# Fitting a minibinder to a bacterial DUF1826 protein

A tyrosine stands out among the leucines at this site on a bacterial DUF1826 domain-containing protein, offering both an aromatic ring and a hydroxyl group. A 90-residue minibinder was modelled against it and altered in rounds, each compared with the baseline, the best design up to that point. All structures and binding effects here are model predictions, and experiments might show something different.

Target sequence: MPTDVTSFHVDSAPVEVDTWLCTYLGACSEGLANEDALLKVAITEIRAQLLMEYGGADDEGFAEFLHEHSYDSHYAPRPGAQPYAFGRFALWRIATRWPGSPVPPCVHRAPVNRPGEPRLLLIS

Starting binder sequence: GEKTYEVNDEELAELTGGNPIKVIKDDNTITLPIPKLDEAVFEDKEFRKEKKEVLKELEENFDDEEAAEKLIKKLVKIIAKHQKKVRRRR

Backbone model:
């Protein structure tokens, strides 16, 4: 199961640390509404594959394995979901997952690299 | 491969608390981390004009690492100028 930035994911932090993203050149990142985001490790087929990779039972050790590999931070869109594009030249707030947050984290992904199409992004 | 380099600028140091900007560049993407930017900078008409020319040149010279680095430094100066302007209005 891929865990790179082109898979829909959330960022995690121990305290409140949001980031801001602006794309000046090239393809934009995409977001996914939380109600449209399915946790990949909760999908039966994917979880079964990861259990085989782990080689043990679906217990606390498996939960630690998922966390260590960041498998528990990646999402799939539900059927029919419509990801939204981050607009160019605008500053987008990326809420992180942190203990006690009053807001859901931003589920997002970077675009796939397109050879010959340079990207410039600003992160604040 | 991925490269990193630092941009040090007196005006930008004021914006970032004295930390240099660590630019990350690979074959297709430049990532420019500048903390604490005000959204109003991006709406300023003069900023929009100044950045447009730099971005055009950067796109044309993206693969020339020395030219791209100079253009990123120029863009940083434009950003710092306008962030300072926004702060002074408040």
């Amino acid at each position: 199961m891929p865990t790179d930035v082109t898979s829909f994911h959330v960022d995690s932090a121990p305290v409140e640390v949001d980031t801001w993203l602006c794309t000046y050149l090239g393809a934009c990142s995409e977001g996914l509404a939380n109600e449209d985001a399915l946790l990949k490790v909760a999908i039966t087929e994917i979880r079964a594959q990861l259990l085989m990779e782990y080689g043990g039972a679906d217990d606390e050790g498996f939960a630690e394995f998922l966390h260590e590999h960041s498998y528990d931070s990646h999402y799939a869109p539900r059927p029919g979901a419509q990801p939204y594009a981050f607009g160019r030249f605008a500053l987008w707030r990326i809420a992180t997952r942190w203990p006690g947050s009053p807001v859901p984290p931003c589920v997002h992904r970077a675009p796939v690299n397109r050879p010959g199409e340079p990207r410039l992004l600003l992160i604040s | 491969g991925e490269k990193t380099y630092e941009v040090n600028d007196e005006e930008l140091a004021e914006l970032t608390g004295g930390n240099p900007i660590k630019v990350i560049k690979d074959d297709n993407t430049i990532t420019l981390p500048i903390p604490k930017l005000d959204e109003a900078v991006f709406e300023d008409k003069e900023f929009r004009k100044e950045k447009k020319e730099v971005l055009k040149e950067l796109e044309e010279n993206f693969d020339d690492e020395e030219a791209a680095e100079k253009l990123i430094k120029k863009l940083v100066k434009i950003i710092a100028k306008h962030q300072k302007k926004v702060r002074r209005r408040r």

That tyrosine was the target's Y24. The binder's third strand, around I30 and L32, paired through backbone hydrogen bonds with the target strand running from R119 to I123. Binder helices covered the neighbouring target residues Y24, L25 and L91. Every replacement below was made in the binder.

## Round 1: E39->W, L58->W and F62->Y

The binder's E39 grazed the target's L91, while L58 rested on target L25 and F62 on target P118. Enlarging all three gave a poorer predicted binder. The variant could not be placed reliably on the target. Crowding was plausible, but no single replacement could be blamed.

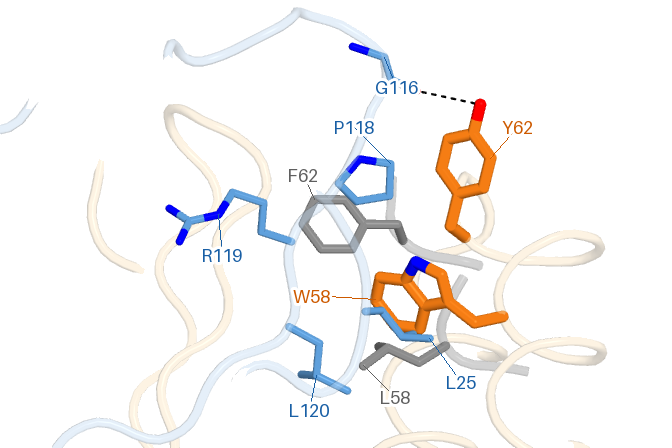
F62->Y and L58->W near target L25 and P118, with old side chains in gray, new ones in orange and target residues in blue. Dashes in these pictures mark polar contacts in a single prediction; the discussion ignores those that don't recur across predictions.

## Round 2: F42->A

F42, in the binder's second helix, lay against the target's Y24 and L91. The predicted effect of trimming it to alanine was negative, and the binding geometry became uncertain. A methyl group probably covered too little of this patch.

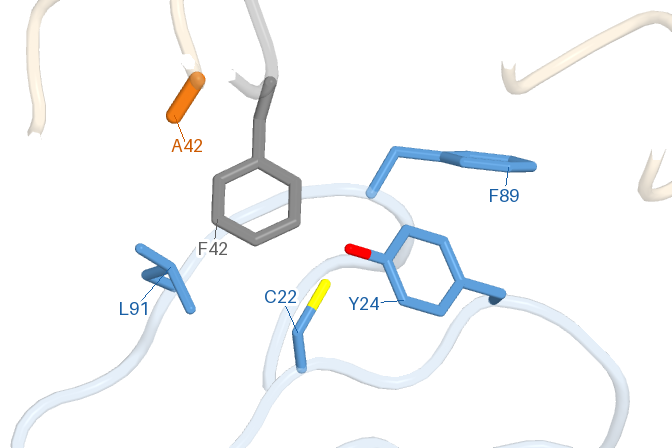
F42->A beside target Y24, F89 and L91.

## Round 3: L32->W

The binder's L32 shared backbone hydrogen bonds with target L121 and I123. With tryptophan there, the design was predicted to bind worse. No dependable complex emerged. Tryptophan can make the same backbone bonds, so its bulky ring may have kept the strands from closing together.

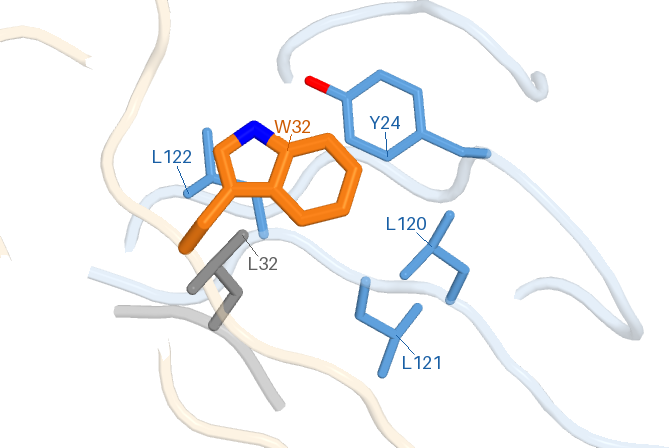
L32->W near target L120, L121 and L122.

## Round 4: D9->E

D9 sat in a binder loop with no lasting target contact. Lengthening it to glutamate produced a better predicted binder, which became the baseline. E9 did not engage the target either, although the binder's N28 gained a hydrogen bond to target N113. The contacts did not explain how the distant replacement helped.

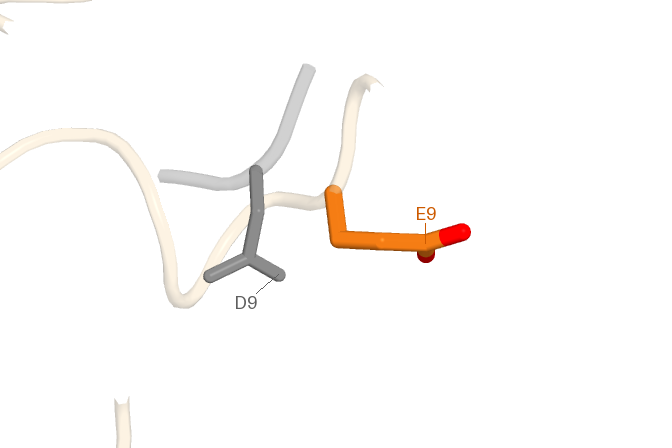
D9->E, with no target residue close enough to be drawn.

## Round 5: L12->V, E39->P and F62->W

In the binder, L12 had no steady contact with the target, E39 brushed target L91, and F62 leaned on target P118. Together the replacements had a negative predicted effect, leaving no trustworthy pose. Proline could have disturbed the second helix, or tryptophan could have fitted poorly against P118.

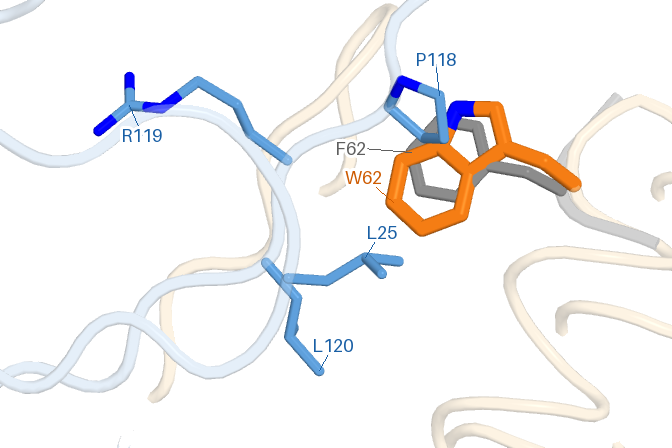
F62->W near target L25 and P118, with the variant laid onto the earlier design's pose.

## Round 6: I30->L, F62->D and I72->M

The binder's I30 paired with the backbone of target R119 and L121. Both I30 and I72 pressed on target L120, and F62 covered target P118. This variant was predicted to bind far worse, and its position on the target was unresolved. Aspartate put a charge where a nonpolar ring had been, and leucine favors strands less than isoleucine does. Either might have contributed, as might the methionine.

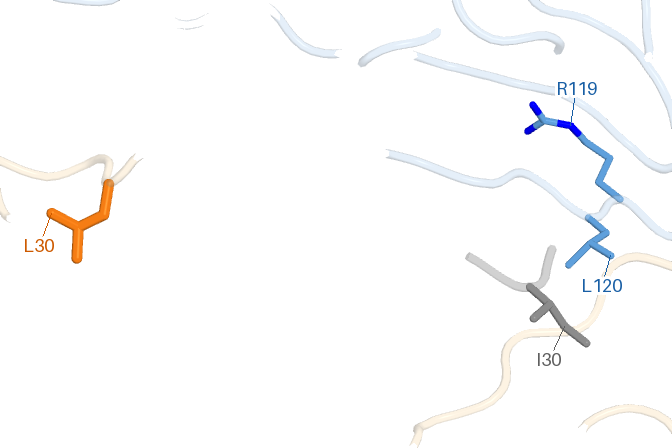
I30->L beside target R119 and L120, with the variant overlaid on the earlier pose.

## Round 7: D27->T, I34->H and P35->H

The binder's D27 and P35 lightly touched target N113 and S124, respectively. I34 packed against target L122 and used its backbone to bond with target I123 and S124. The result was a much poorer predicted binder, with no credible docking arrangement. A polar histidine may have suited L122 badly, and losing proline may have loosened the loop.

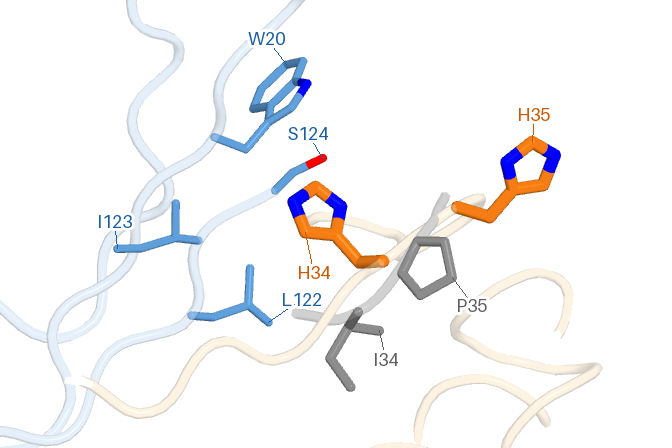
I34->H and P35->H near target W20, L122, I123 and S124.

## Round 8: F62->W

The binder's F62, resting on target P118, was now replaced alone. The predicted effect was strongly negative, and the model found no convincing complex. Aromatic rings often stack well on proline, but this spot seemed particular about shape. Tyrosine and aspartate had also appeared here in poorer designs, though only alongside other replacements.

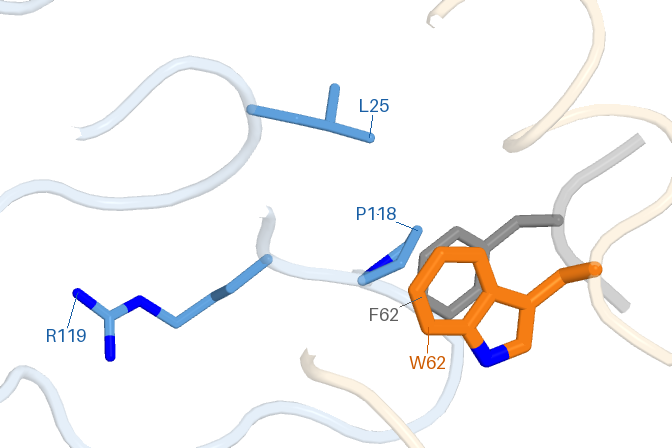
F62->W near target L25, P118 and R119.

## Round 9: N28->A, L32->F and F47->Y

The binder's N28 hydrogen-bonded to target N113 and the backbones of R114 and R119, and lay against target E117. L32 belonged to the strand pairing, while F47 skimmed target Y24. The combination was predicted to bind much worse and could not be positioned with confidence. Alanine removed a hydrogen-bonding amide, and phenylalanine may have crowded position 32, as suspected for tryptophan.

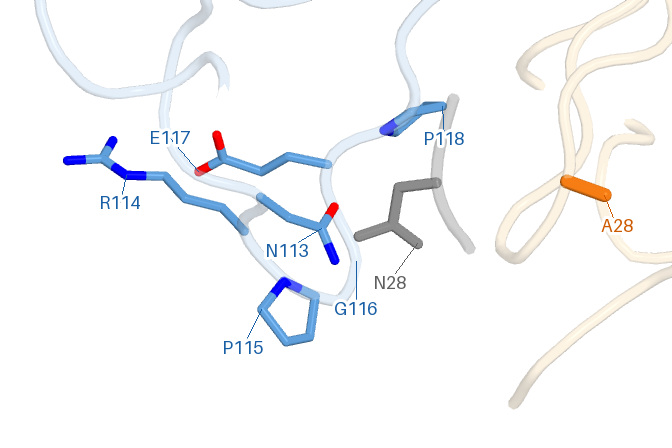
N28->A beside the target loop from N113 to P118, superimposed on the earlier pose.

## Round 10: F42->Q, K51->R and I79->M

The binder's F42 covered target Y24 and L91. K51 only brushed target Y24 and F89, and I79 just reached target L122. These replacements made a far better predicted binder, and all were carried into the new baseline.

Q42 kept the packing on L91 and hydrogen-bonded to Y24. R51 also bonded to Y24 and lay against both Y24 and F89, while M79 still only grazed L122. Elsewhere in the binder, L32 gained packing on target L122 and K36 on target W20. L37 lost its packing on L122, and both I34 and L37 lost backbone bonds to target S124.

Glutamine and arginine combine a nonpolar stem with a polar tip, which probably suited the tyrosine's ring and hydroxyl. Unlike the earlier alanine, glutamine could still reach L91. Credit nevertheless belonged to the set.

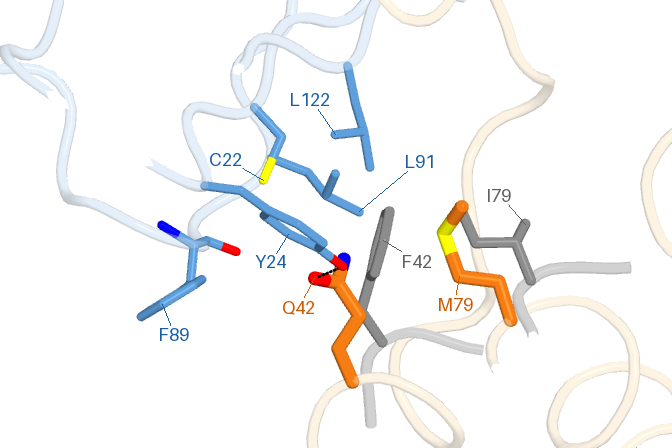
F42->Q and I79->M around target Y24, F89, L91 and L122.

## Round 11: Q42->L, R51->M and E59->A

The binder's Q42 and R51 both hydrogen-bonded to target Y24, besides packing on target L91 and on Y24 and F89, respectively. E59 lay on target L25. Making all three nonpolar had a large negative predicted effect.

L42 and M51 kept the packing but could not make those hydrogen bonds, and A59 only skimmed target L25 and P118. The binder's K52 gained contact with F89, but its I34 lost the backbone pairing with target I123, L58 left L25, and I72 left target L120. Nonpolar coverage of Y24 apparently was not enough, although the shortened position 59 may also have mattered.

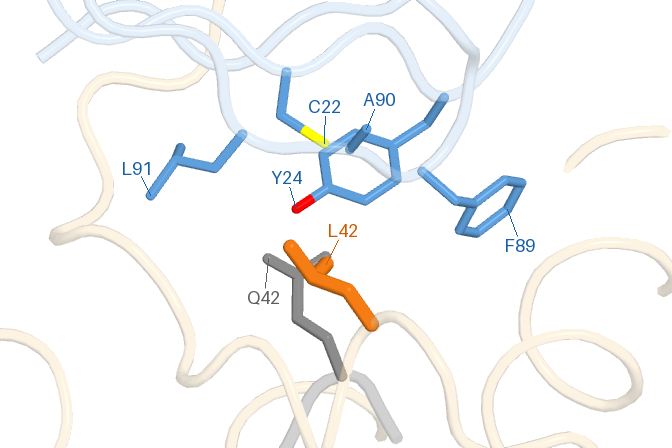
Q42->L near target Y24, F89 and L91.

## Round 12: K22->R, E59->K and I78->T

Of these binder residues, only E59 had a steady target contact, against L25. The variant was predicted to bind better and took over as the baseline.

K59 spanned target L25 and P118, while R22 and T78 stayed off the interface. The binder's M79 settled on target Y24, and N28 gained packing on target N113 while losing its bond to the R114 backbone. Lysine's longer hydrocarbon stem may have bridged the leucine and proline, but its contribution was not isolated.

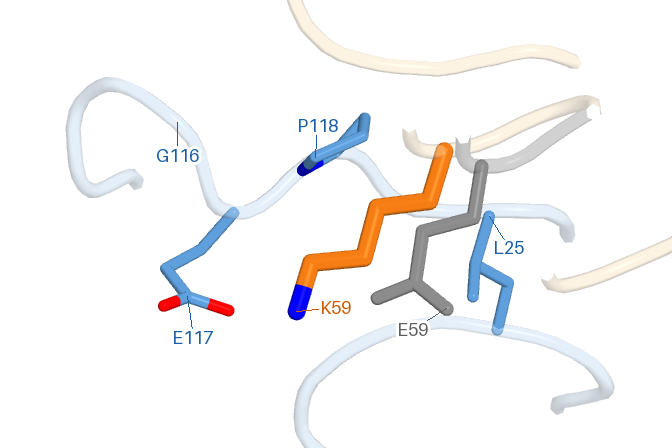
E59->K near target L25, E117 and P118.

## Round 13: L32->V

By now the binder's L32 packed on target L120 and L122 as well as pairing with the backbone of L121 and I123. Valine alone made it a much poorer predicted binder.

The backbone bonds and L122 contact survived, but the L120 contact disappeared. The binder's R51 lost its bond to target Y24, L58 left target L25, and K59 left target P118, although N28 gained a bond to the backbone of target E117. With both larger and smaller residues faring worse, leucine seemed the right size to seat the strand and the helices around it.

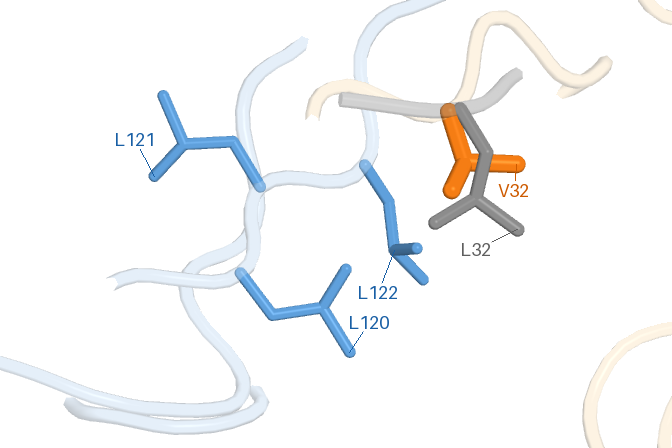
L32->V against target L120, L121 and L122.

## Round 14: I34->F, L55->Y and L58->E

The binder's I34 nestled among target W20, L91, L122 and I123, with backbone bonding to I123. L55 touched target Y24 and F89, and L58 touched target L25. The predicted effect was strongly negative, with no reliable pose to inspect. The larger rings may have overfilled their spaces, and glutamate brought a charge to a nonpolar contact.

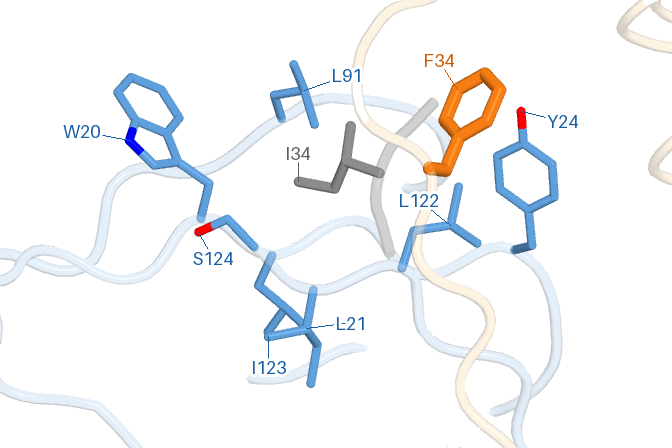
I34->F among target W20, L91, L122 and I123, laid onto the earlier pose.

## Round 15: G18->D, Q42->H and M79->I

The binder's G18 had no steady target contact, and M79 rested on target Y24. In this baseline Q42 merely brushed target F89. Predicted binding was essentially unchanged, so the baseline stayed.

H42 packed on Y24 and hydrogen-bonded to it and to the F89 backbone. I79 only grazed Y24 and target L122, and D18 remained away from the target. The binder's D27 and N28 gained hydrogen bonds to the target loop from N113 to E117. However, R51 lost its bond to Y24, N28 its packing on N113, and K59 its packing on target L25. Gains and losses apparently cancelled, with histidine perhaps taking over as the tyrosine's polar partner.

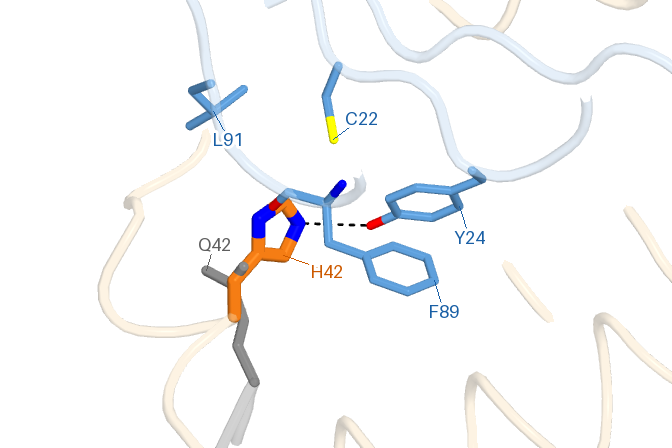
Q42->H beside target Y24, F89 and L91.

## Round 16: N28->G, I34->V and L58->K

The binder's N28 bonded to and packed on target N113, and paired with the R119 backbone. I34 filled the patch by target W20 and L122, and L58 lay on target L25. This design was predicted to bind far worse, and its placement was uncertain. Glycine removed the amide, valine shortened a well-surrounded side chain, and lysine added charge beside L25, so several causes were possible.

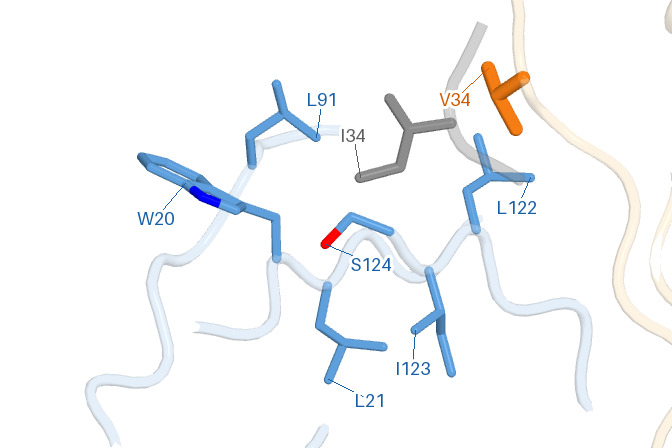
I34->V near target W20, L91 and L122, superimposed on the earlier pose.

## Round 17: N28->D, I34->G and M79->W

Again the binder's N28 held target N113 and R119, and I34 occupied the patch by target W20 and L122. M79 lay against target Y24. The variant was a far poorer predicted binder, without a well-defined complex. Glycine probably left a hollow, aspartate lost the side chain's hydrogen-bond donor, and tryptophan may have crowded Y24. Their separate effects remained unknown.

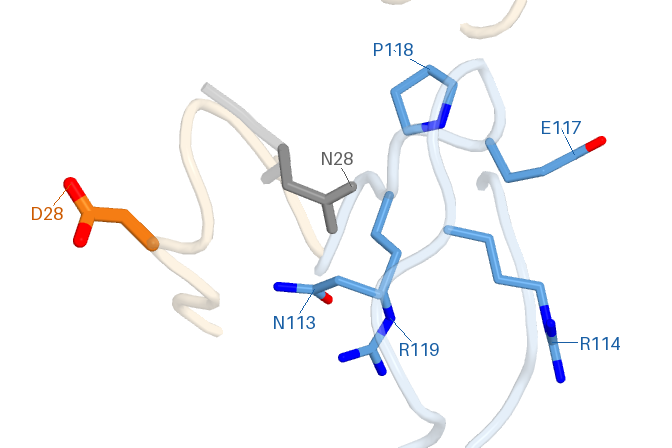
N28->D near target N113, R114, E117 and R119, overlaid on the earlier pose.

## The resulting design

The best design came from round 12 and carried D9->E, K22->R, F42->Q, K51->R, E59->K, I78->T and I79->M. It was predicted to bind far better than the start, with a confidently modelled interface.

Final binder sequence: GEKTYEVNEEELAELTGGNPIRVIKDDNTITLPIPKLDEAVQEDKEFRKERKEVLKELKENFDDEEAAEKLIKKLVKTMAKHQKKVRRRR

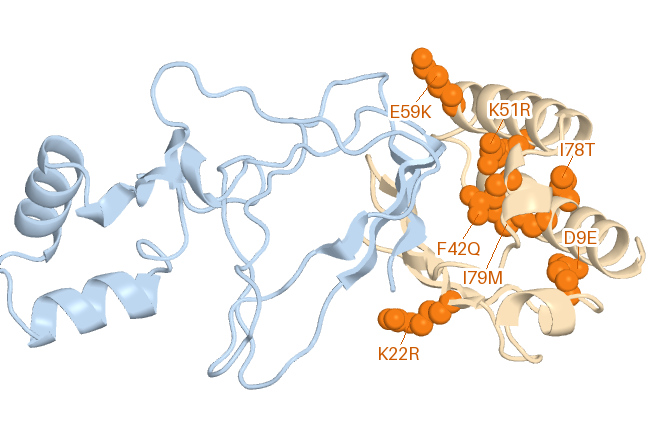
The whole final complex, with the target pale blue, the binder pale orange and side chains that differ from the start as orange spheres.

## What this target wants from a binder

The predictions favored a binder strand whose residues 28 to 34 paired with the backbone of target R119, L121 and I123. Leucine at binder position 32, reaching target L120 and L122, had the most direct support, since tryptophan and valine each fared worse alone. The predictions also favored keeping the binder's N28 beside target N113, I30 on target L120, and I34 among target W20, L91 and L122, though these were only changed in combinations.

At target Y24, the models favored nonpolar packing together with a polar partner. The binder's R51 supplied both, with L55, L75 and M79 adding cover. Position 42 accommodated glutamine or histidine in the stronger predicted binders. Toward target L25 and P118, the preferred binder residues were L58, the long-stemmed K59 and F62.

The predictions argued against resizing binder position 32, putting tryptophan at 62 or shrinking 42 to alanine. Less directly, they discouraged charges at 58 or 62, replacing I34, and leaving the target's Y24 without a hydrogen-bond partner.